# Fitting a helical minibinder to the sheet of an Lrp/AsnC regulator

The surface this binder covers is a face of β-sheet, with its adjoining loops, on a bacterial Lrp/AsnC family transcriptional regulator. Aromatic and aliphatic side chains form a greasy patch there, with polar groups around it.

Target sequence: MAISAYIFVECIQGKALEVNRKLAQIEGVKQSHVVTGPIDVIAFVDAADINLLGKFVVEKIQSIGGVLRTSTNIVTQ

Starting binder, 68 residues: MSRAEREFLDQFRHMVRAVRDNGNGSPRMARRQLGAAEAMLRDLIENGEMTQAEADEMYRRAERILAS

Modelled complex:
């Protein structure tokens, strides 16, 4: 039915809290946490299919001010 | 083991598996995954679902999962 992914988001120093707040507003983001220090955020996301995940959620995440890089880890099992 | 502990470990293993299956395992990623464990455990303590002692044990288990 839906697919899930763990997305690690590397942020500009000092931006992780703002990025996390904006991540929490995106439909499909089930959980998000600022990870150790102000640099990283982890998000657990659902999407209806892989095309929607890659195009919609990742592009919306990468457009958040303060995001440097993302690493998408699609759940297969 | 409590329900909160089981759910934490299941989700942590789930995340570790996803990272590994996508070819993204590395020492840096392992550090990030442990940071995620710390954040998740802190939320469970703040919500009253886990004690600090239980969280310390779960963190040690998370370390072992990554080392295996």
């Amino acid at each position: 039915m839906a697919i899930s992914a763990y997305i690690f988001v590397e942020c500009i120093q000092g931006k992780a809290l703002e990025v996390n707040r904006k991540l929490a507003q995106i439909e499909g983001v089930k959980q998000s946490h600022v990870v150790t220090g102000p640099i990283d955020v982890i998000a657990f996301v659902d999407a209806a299919d892989i095309n929607l995940l890659g195009k919609f959620v990742v592009e919306k995440i990468q457009s958040i001010g303060g995001v440097l890089r993302t690493s998408t880890n699609i759940v297969t099992q | 083991m409590s329900r909160a502990e089981r759910e934490f470990l299941d989700q942590f293993r789930h995340m570790v598996r996803a990272v590994r299956d996508n070819g993204n395992g590395s020492p840096r990623m392992a550090r990030r995954q442990l940071g995620a464990a710390e954040a998740m455990l802190r939320d469970l303590i703040e919500n009253g679902e886990m004690t600090q002692a239980e969280a310390d044990e779960m963190y040690r288990r998370a370390e072992r999962i990554l080392a295996s």

Binder helix 1 lies across target Tyr6, Phe8, Asn73 and Val75, while helix 2 runs from target Glu10 and Phe8 past Ile42 to His33. Helix 3 makes no lasting contact. Below, target residues are marked as such, and all others belong to the binder. Every structure and binding outcome here is computed, not measured.

Each mutant is built on and compared with the current lead, initially the starting binder.

## 1. R17L, A18I, M29N and D43Y

In helix 1, Arg17 grazes target Gln77 and Ala18 rests on target Asn73 and Val75. In helix 2, Met29 meets target Phe8 and Asp43 hydrogen-bonds to target His33.

If the binder undergoes these edits, its complex is predicted to form far less readily. No reliable binding mode emerges. Isoleucine may crowd the space at position 18, though any of the edits could contribute.

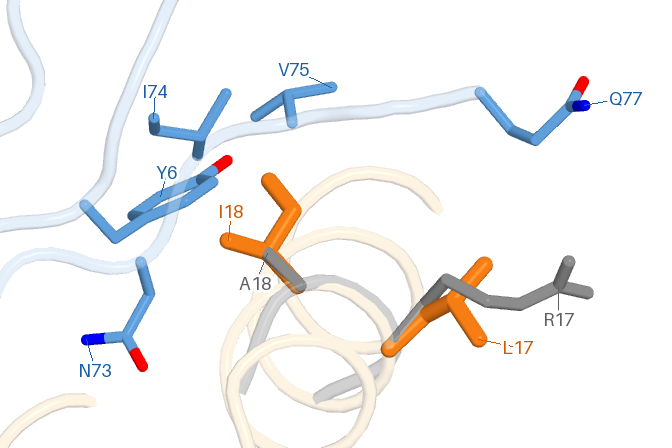
A18I and R17L overlaid on the earlier pose, with old side chains gray, new ones orange, and target residues including Asn73, Val75 and Gln77 blue. These views use one predicted model apiece and draw its polar contacts as dashes; only those that persist from model to model count as bonds in the text.

## 2. H14E and E54Q

His14 in helix 1 hydrogen-bonds to target Tyr6 and lies against target Tyr6, Phe44 and Val75. Glu54 in helix 3 is outside the interface.

This mutant is expected to bind far more weakly than the current lead. Its placement is uncertain, and the lost histidine ring cannot be separated from the distant edit as a cause.

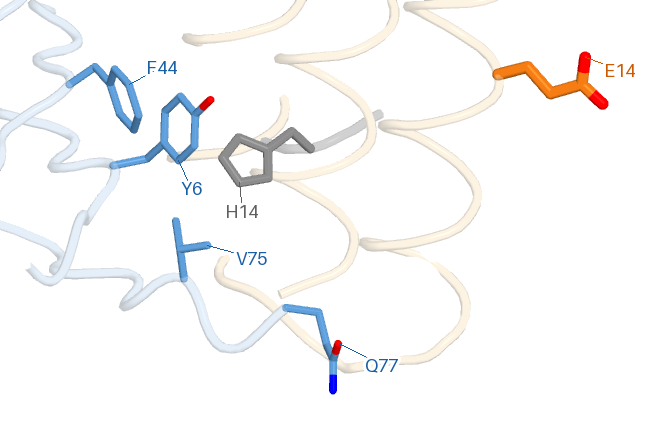
H14E overlaid on the earlier pose, beside target Tyr6, Phe44 and Val75.

## 3. M15A, A18L and D21V

Along helix 1, Met15 covers target Tyr6 and Phe8, Ala18 meets target Asn73 and Val75, and Asp21 hydrogen-bonds to target Thr76.

Predicted binding worsens sharply, leaving no dependable pose. Alanine probably uncovers the aromatic rings, leucine may be too bulky, and valine's side chain cannot hydrogen-bond.

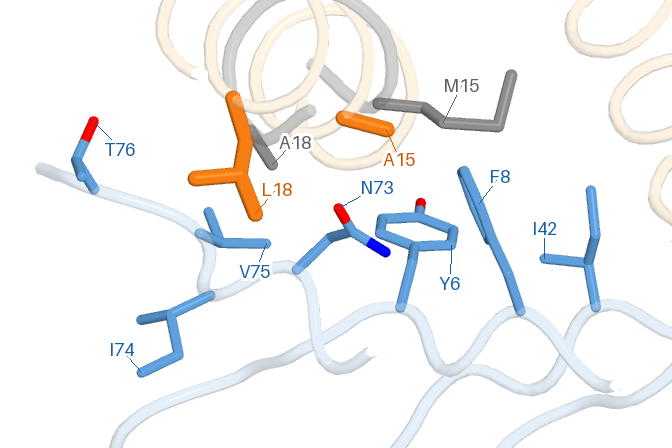
A18L and M15A with target Tyr6, Phe8, Asn73 and Val75.

## 4. Q33M and G35A

In helix 2, Gln33 leans on target Phe8, while Gly35 only brushes target Val35 and Thr36.

With these edits, the complex is predicted to form more readily, and both are carried forward. Met33 and Ala35 keep the same neighbours, while Ala39 now reaches target Val35 and Asp43 settles against target His33. Methionine plausibly suits a phenyl ring better than a polar amide does, and alanine favors a helix more than glycine. Neither edit is tested alone.

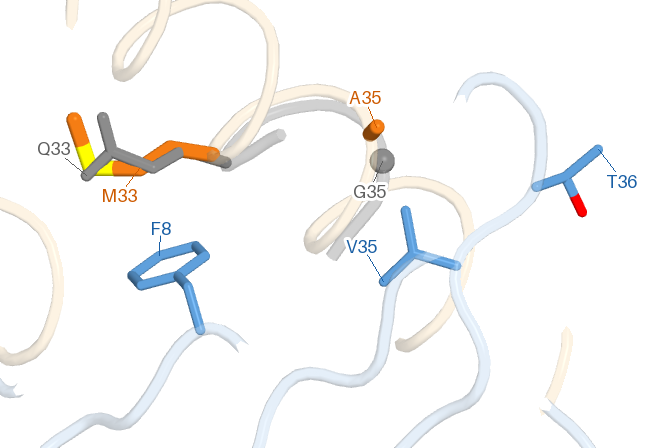
G35A and Q33M with target Phe8, Val35 and Thr36.

## 5. Q11R and N24R

Gln11 in helix 1 touches target Tyr6 and hydrogen-bonds to it and to target Gln31. Asn24, in the following loop, hydrogen-bonds to target Asn73.

The mutant is predicted to show much weaker binding than the current lead. Yet the old contacts survive: Arg11 adds packing against target Phe44, and Arg24 adds hydrogen bonds to target Ser71 and the backbone of target Thr72. The contacts do not explain this loss.

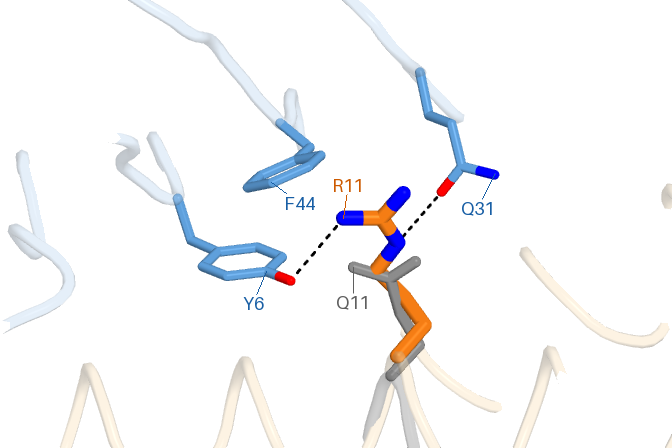
Q11R with target Tyr6, Gln31 and Phe44.

## 6. A36G and A39E

These helix 2 alanines face aliphatic side chains: Ala36 sits on target Ile42, and Ala39 on target Val35.

Modelled binding falls steeply, and the binder cannot be placed with confidence. Glycine removes a packing methyl group and may loosen the helix, while glutamate probably brings a charge against nonpolar surface.

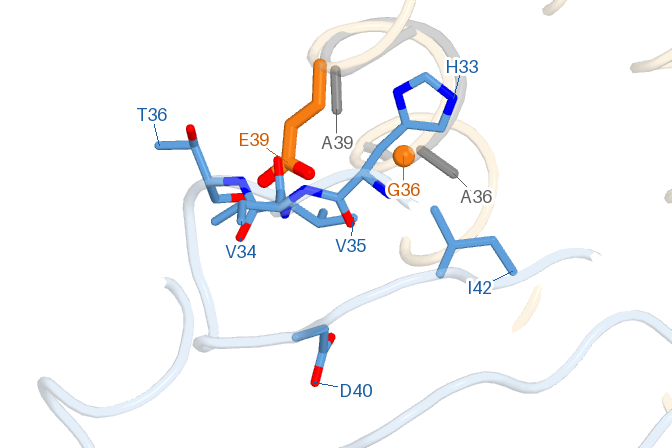
A36G and A39E overlaid on the earlier pose, near target His33, Val35 and Ile42.

## 7. M29Y, R32Y, A39I and D43Q

Met29 and Arg32 both contact target Phe8, and Arg32 forms a salt bridge with target Glu10. Farther along helix 2, Ala39 meets target Val35 and Asp43 engages target His33.

If the binder takes these edits, its complex is expected to form much less readily. No clear pose results. Tyrosine cannot supply the salt bridge, and the rings and branched isoleucine may hold the helix off the sheet.

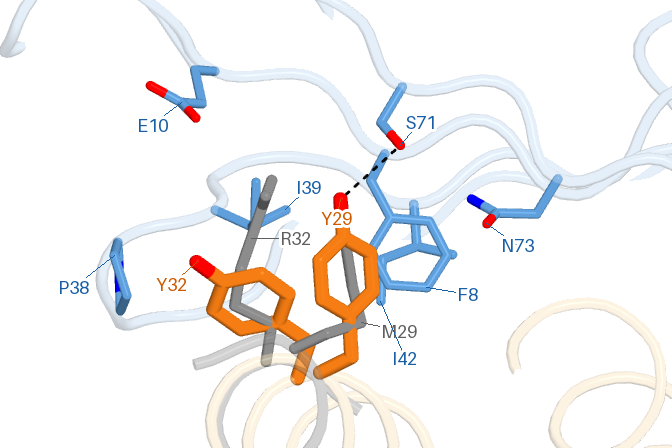
R32Y and M29Y with target Phe8, Glu10, Pro38 and Ile39.

## 8. M15R, A35L, M40F and D43G

Met15 nestles among target Tyr6, Phe8 and Ile42. In helix 2, Ala35 skims target Val35 and Thr36, while Met40 and Asp43 contact target His33.

This mutant is expected to show far weaker binding than the current lead, and its position is unresolved. Burying arginine's charge in the greasy patch is a likely cost, although the helix 2 edits may also matter.

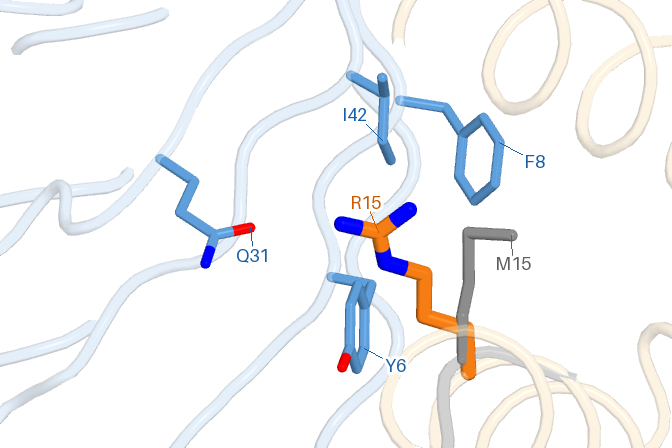
M15R overlaid on the earlier pose, among target Tyr6, Phe8, Gln31 and Ile42.

## 9. M29L, M40G and D43N

Early in helix 2, Met29 lies against target Phe8. Later in it, Met40 and Asp43 press on target His33, with Asp43 also hydrogen-bonding.

Computed binding worsens greatly, without a trustworthy pose. Glycine removes a whole side chain beside target His33 and may destabilize the helix. The milder-looking edits cannot be judged separately.

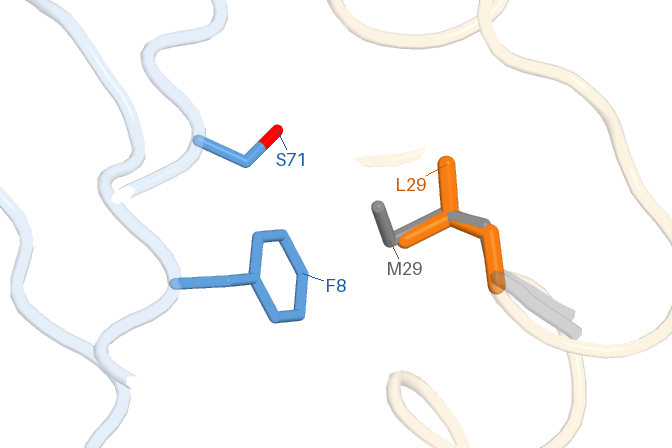
M29L overlaid on the earlier pose, beside target Phe8 and Ser71.

## 10. Q11I, R28Q, R32Q and A39G

Gln11 hydrogen-bonds to target Tyr6 and Gln31. Arg28 only just reaches target Glu10, whereas Arg32 pairs with its charge and touches target Phe8. Ala39 rests on target Val35.

After these edits, the complex is predicted to form far less readily. No convincing arrangement appears, plausibly because the hydrogen bonds, the salt bridge and a small nonpolar contact disappear together.

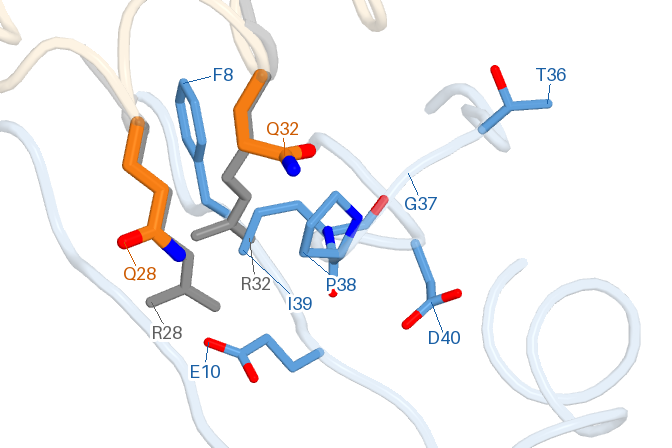
R32Q and R28Q with target Phe8, Glu10 and Asp40.

## 11. H14E, G25A and E54Q

His14 still lies against target Tyr6, Phe44 and Val75. Neither Gly25 in the loop nor Glu54 has a steady partner on the target.

The mutant is expected to bind much more weakly than the current lead. Its contacts cannot be assigned reliably. Alanine might strain a turn that relies on glycine's flexibility, but mutant 2 fares badly without that edit.

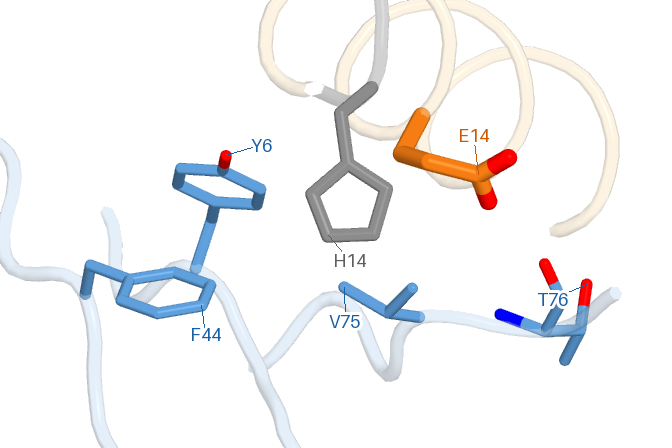
H14E with target Tyr6, Phe44, Val75 and Thr76.

## 12. H14E, N47E, E54Q and E63V

Of these positions only His14 is in the interface, hydrogen-bonded to target Tyr6 beside target Phe44 and Val75. Asn47 is in helix 2, and Glu54 and Glu63 are in helix 3.

Predicted binding improves, and the mutant becomes the current lead. Glu14 keeps the hydrogen bond and the packing with target Tyr6 and Val75 but loses target Phe44. Ala18 shifts from target Tyr6 to target Asn73.

A carboxylate is a good acceptor for a tyrosine hydroxyl, yet H14E and E54Q also appear in mutants 2 and 11. The contacts do not account for the reversal; N47E or E63V may act indirectly, through the fold or its charge distribution.

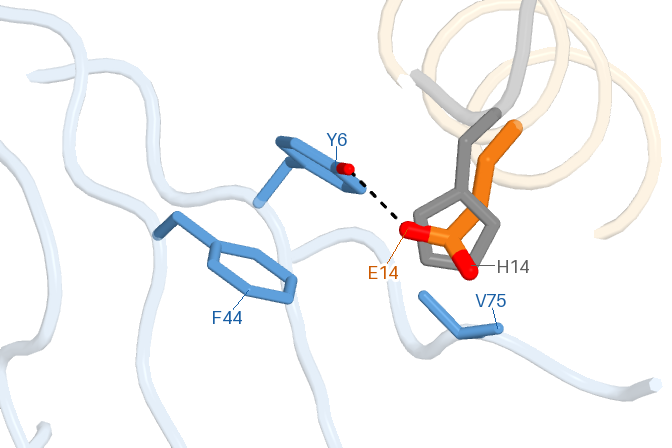
H14E with target Tyr6, Phe44 and Val75.

## 13. D21Y, R31F, M40H and D43Y

Asp21 hydrogen-bonds to target Thr76, and Met40 and Asp43 contact target His33. Arg31 in helix 2 has no lasting target contact.

If all four become aromatic, the complex is expected to form much less readily. No settled pose is found. The rings may crowd target His33 and substitute poorly for compact hydrogen-bond acceptors.

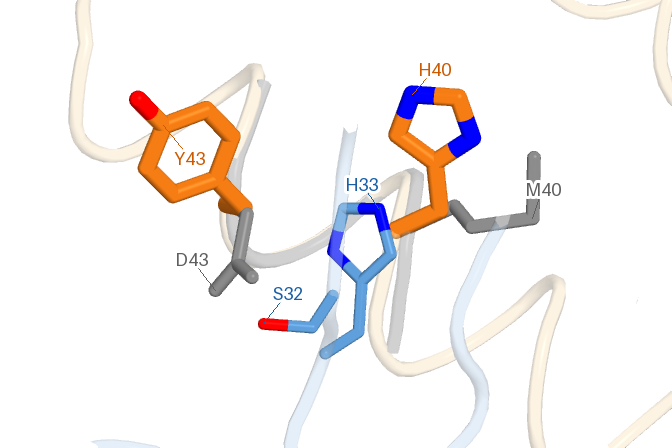
D43Y and M40H overlaid on the earlier pose, beside target Ser32 and His33.

## 14. E14D, M33I, A35L and M40R

Glu14 engages target Tyr6 and Val75, Met33 covers target Phe8, Ala35 brushes target Val35 and Thr36, and Met40 meets target His33.

This mutant is predicted to show far weaker binding than the current lead, with no secure placement. Aspartate may be too short to reach target Tyr6, and β-branched isoleucine may fit less easily than methionine. Leucine, also tried in mutant 8, could crowd the target loop.

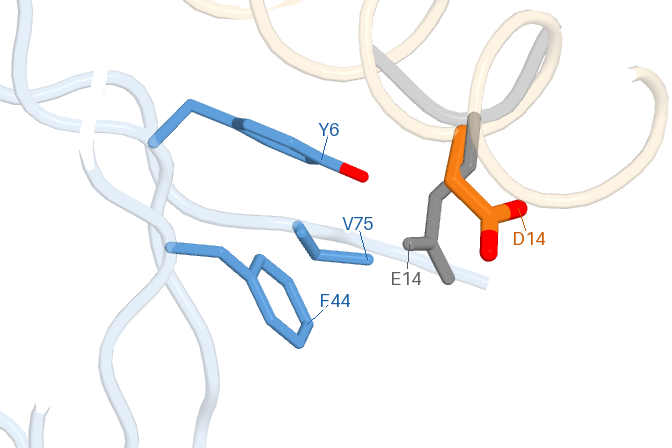
E14D with target Tyr6, Phe44 and Val75.

## 15. R3E, A30G and R64E

Arg3, Ala30 and Arg64 lie in helices 1, 2 and 3 respectively, and none consistently touches the target.

Modelled binding improves, and these edits join the current lead. The new residues also stay out of contact, but Arg32 regains its salt bridge with target Glu10, and Ala35 now meets target Pro38. A more negative charge or a small helix adjustment might be responsible; direct contacts offer no explanation.

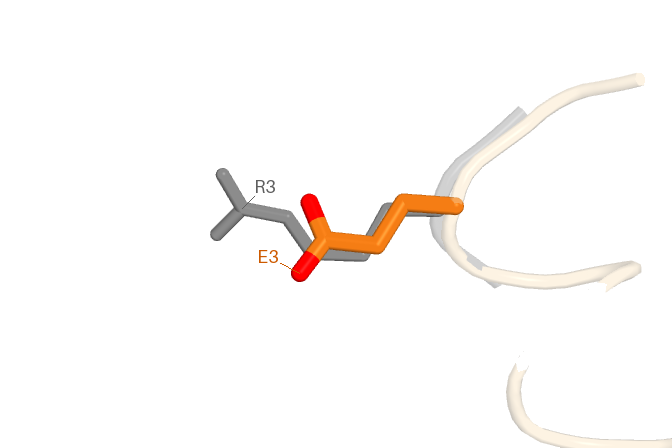
R3E, with no target residue near enough to draw.

## 16. Q11P and E14H

Gln11 rests on target Tyr6 and hydrogen-bonds to target Gln31. Glu14 hydrogen-bonds to target Tyr6 and touches target Val75.

With these edits, the complex is predicted to form far less readily, and no credible pose remains. Proline, lacking a backbone NH, probably disrupts helix 1. Histidine is the less likely cause, since earlier leads accommodate it.

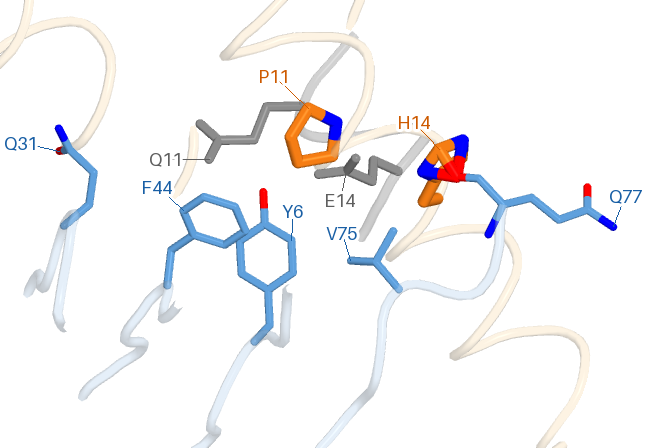
E14H and Q11P with target Tyr6, Gln31, Phe44 and Val75.

## What this target wants from a binder

The best design is mutant 15, predicted to bind far better than the start and with a confidently modelled interface. It carries R3E, H14E, A30G, Q33M, G35A, N47E, E54Q, E63V and R64E.

Final sequence: MSEAEREFLDQFREMVRAVRDNGNGSPRMGRRMLAAAEAMLRDLIEEGEMTQAQADEMYRRAVEILAS

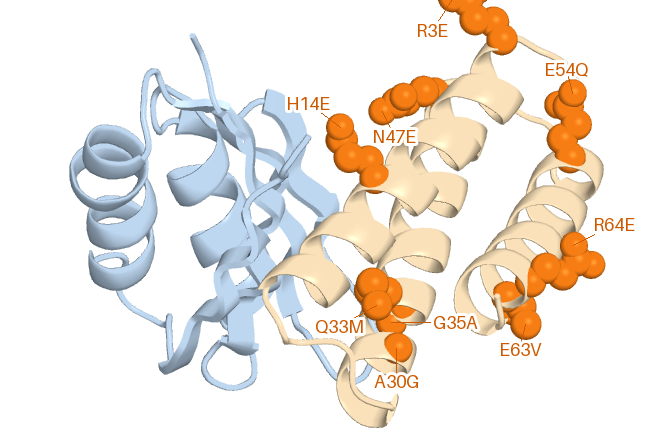
The final complex, with the target pale blue, the binder pale orange and side chains that differ from the start as orange spheres.

The predictions favor nonpolar, mostly flexible cover for target Phe8, supplied by Met15, Val19, Met29 and Met33, with Met15 extending to target Tyr6 and Ile42. Where the helices approach the target closely, they favor alanine: Ala18 against target Asn73 and Val75, and Ala35, Ala36 and Ala39 against target Pro38, Ile42 and Val35 respectively.

Around this core they favor matched polar partners. Gln11, Glu14, Asp21 and Asn24 hydrogen-bond to target Gln31, Tyr6, Thr76 and Asn73 respectively, while Asn22 and Arg42 reach the target backbone at Ile74 and Val34. Arg32 pairs with target Glu10, and Asp43 hydrogen-bonds to target His33, which Met40 also covers.

The predictions disfavor mutants that put charge in the greasy patch, bulk at the alanine sites, glycine in place of contacting side chains, proline in helix 1, or arginines at both 11 and 24. These lessons are inferred from combined edits, and position 14 shows that the same interface residue can accompany opposite outcomes, depending on the rest of the binder.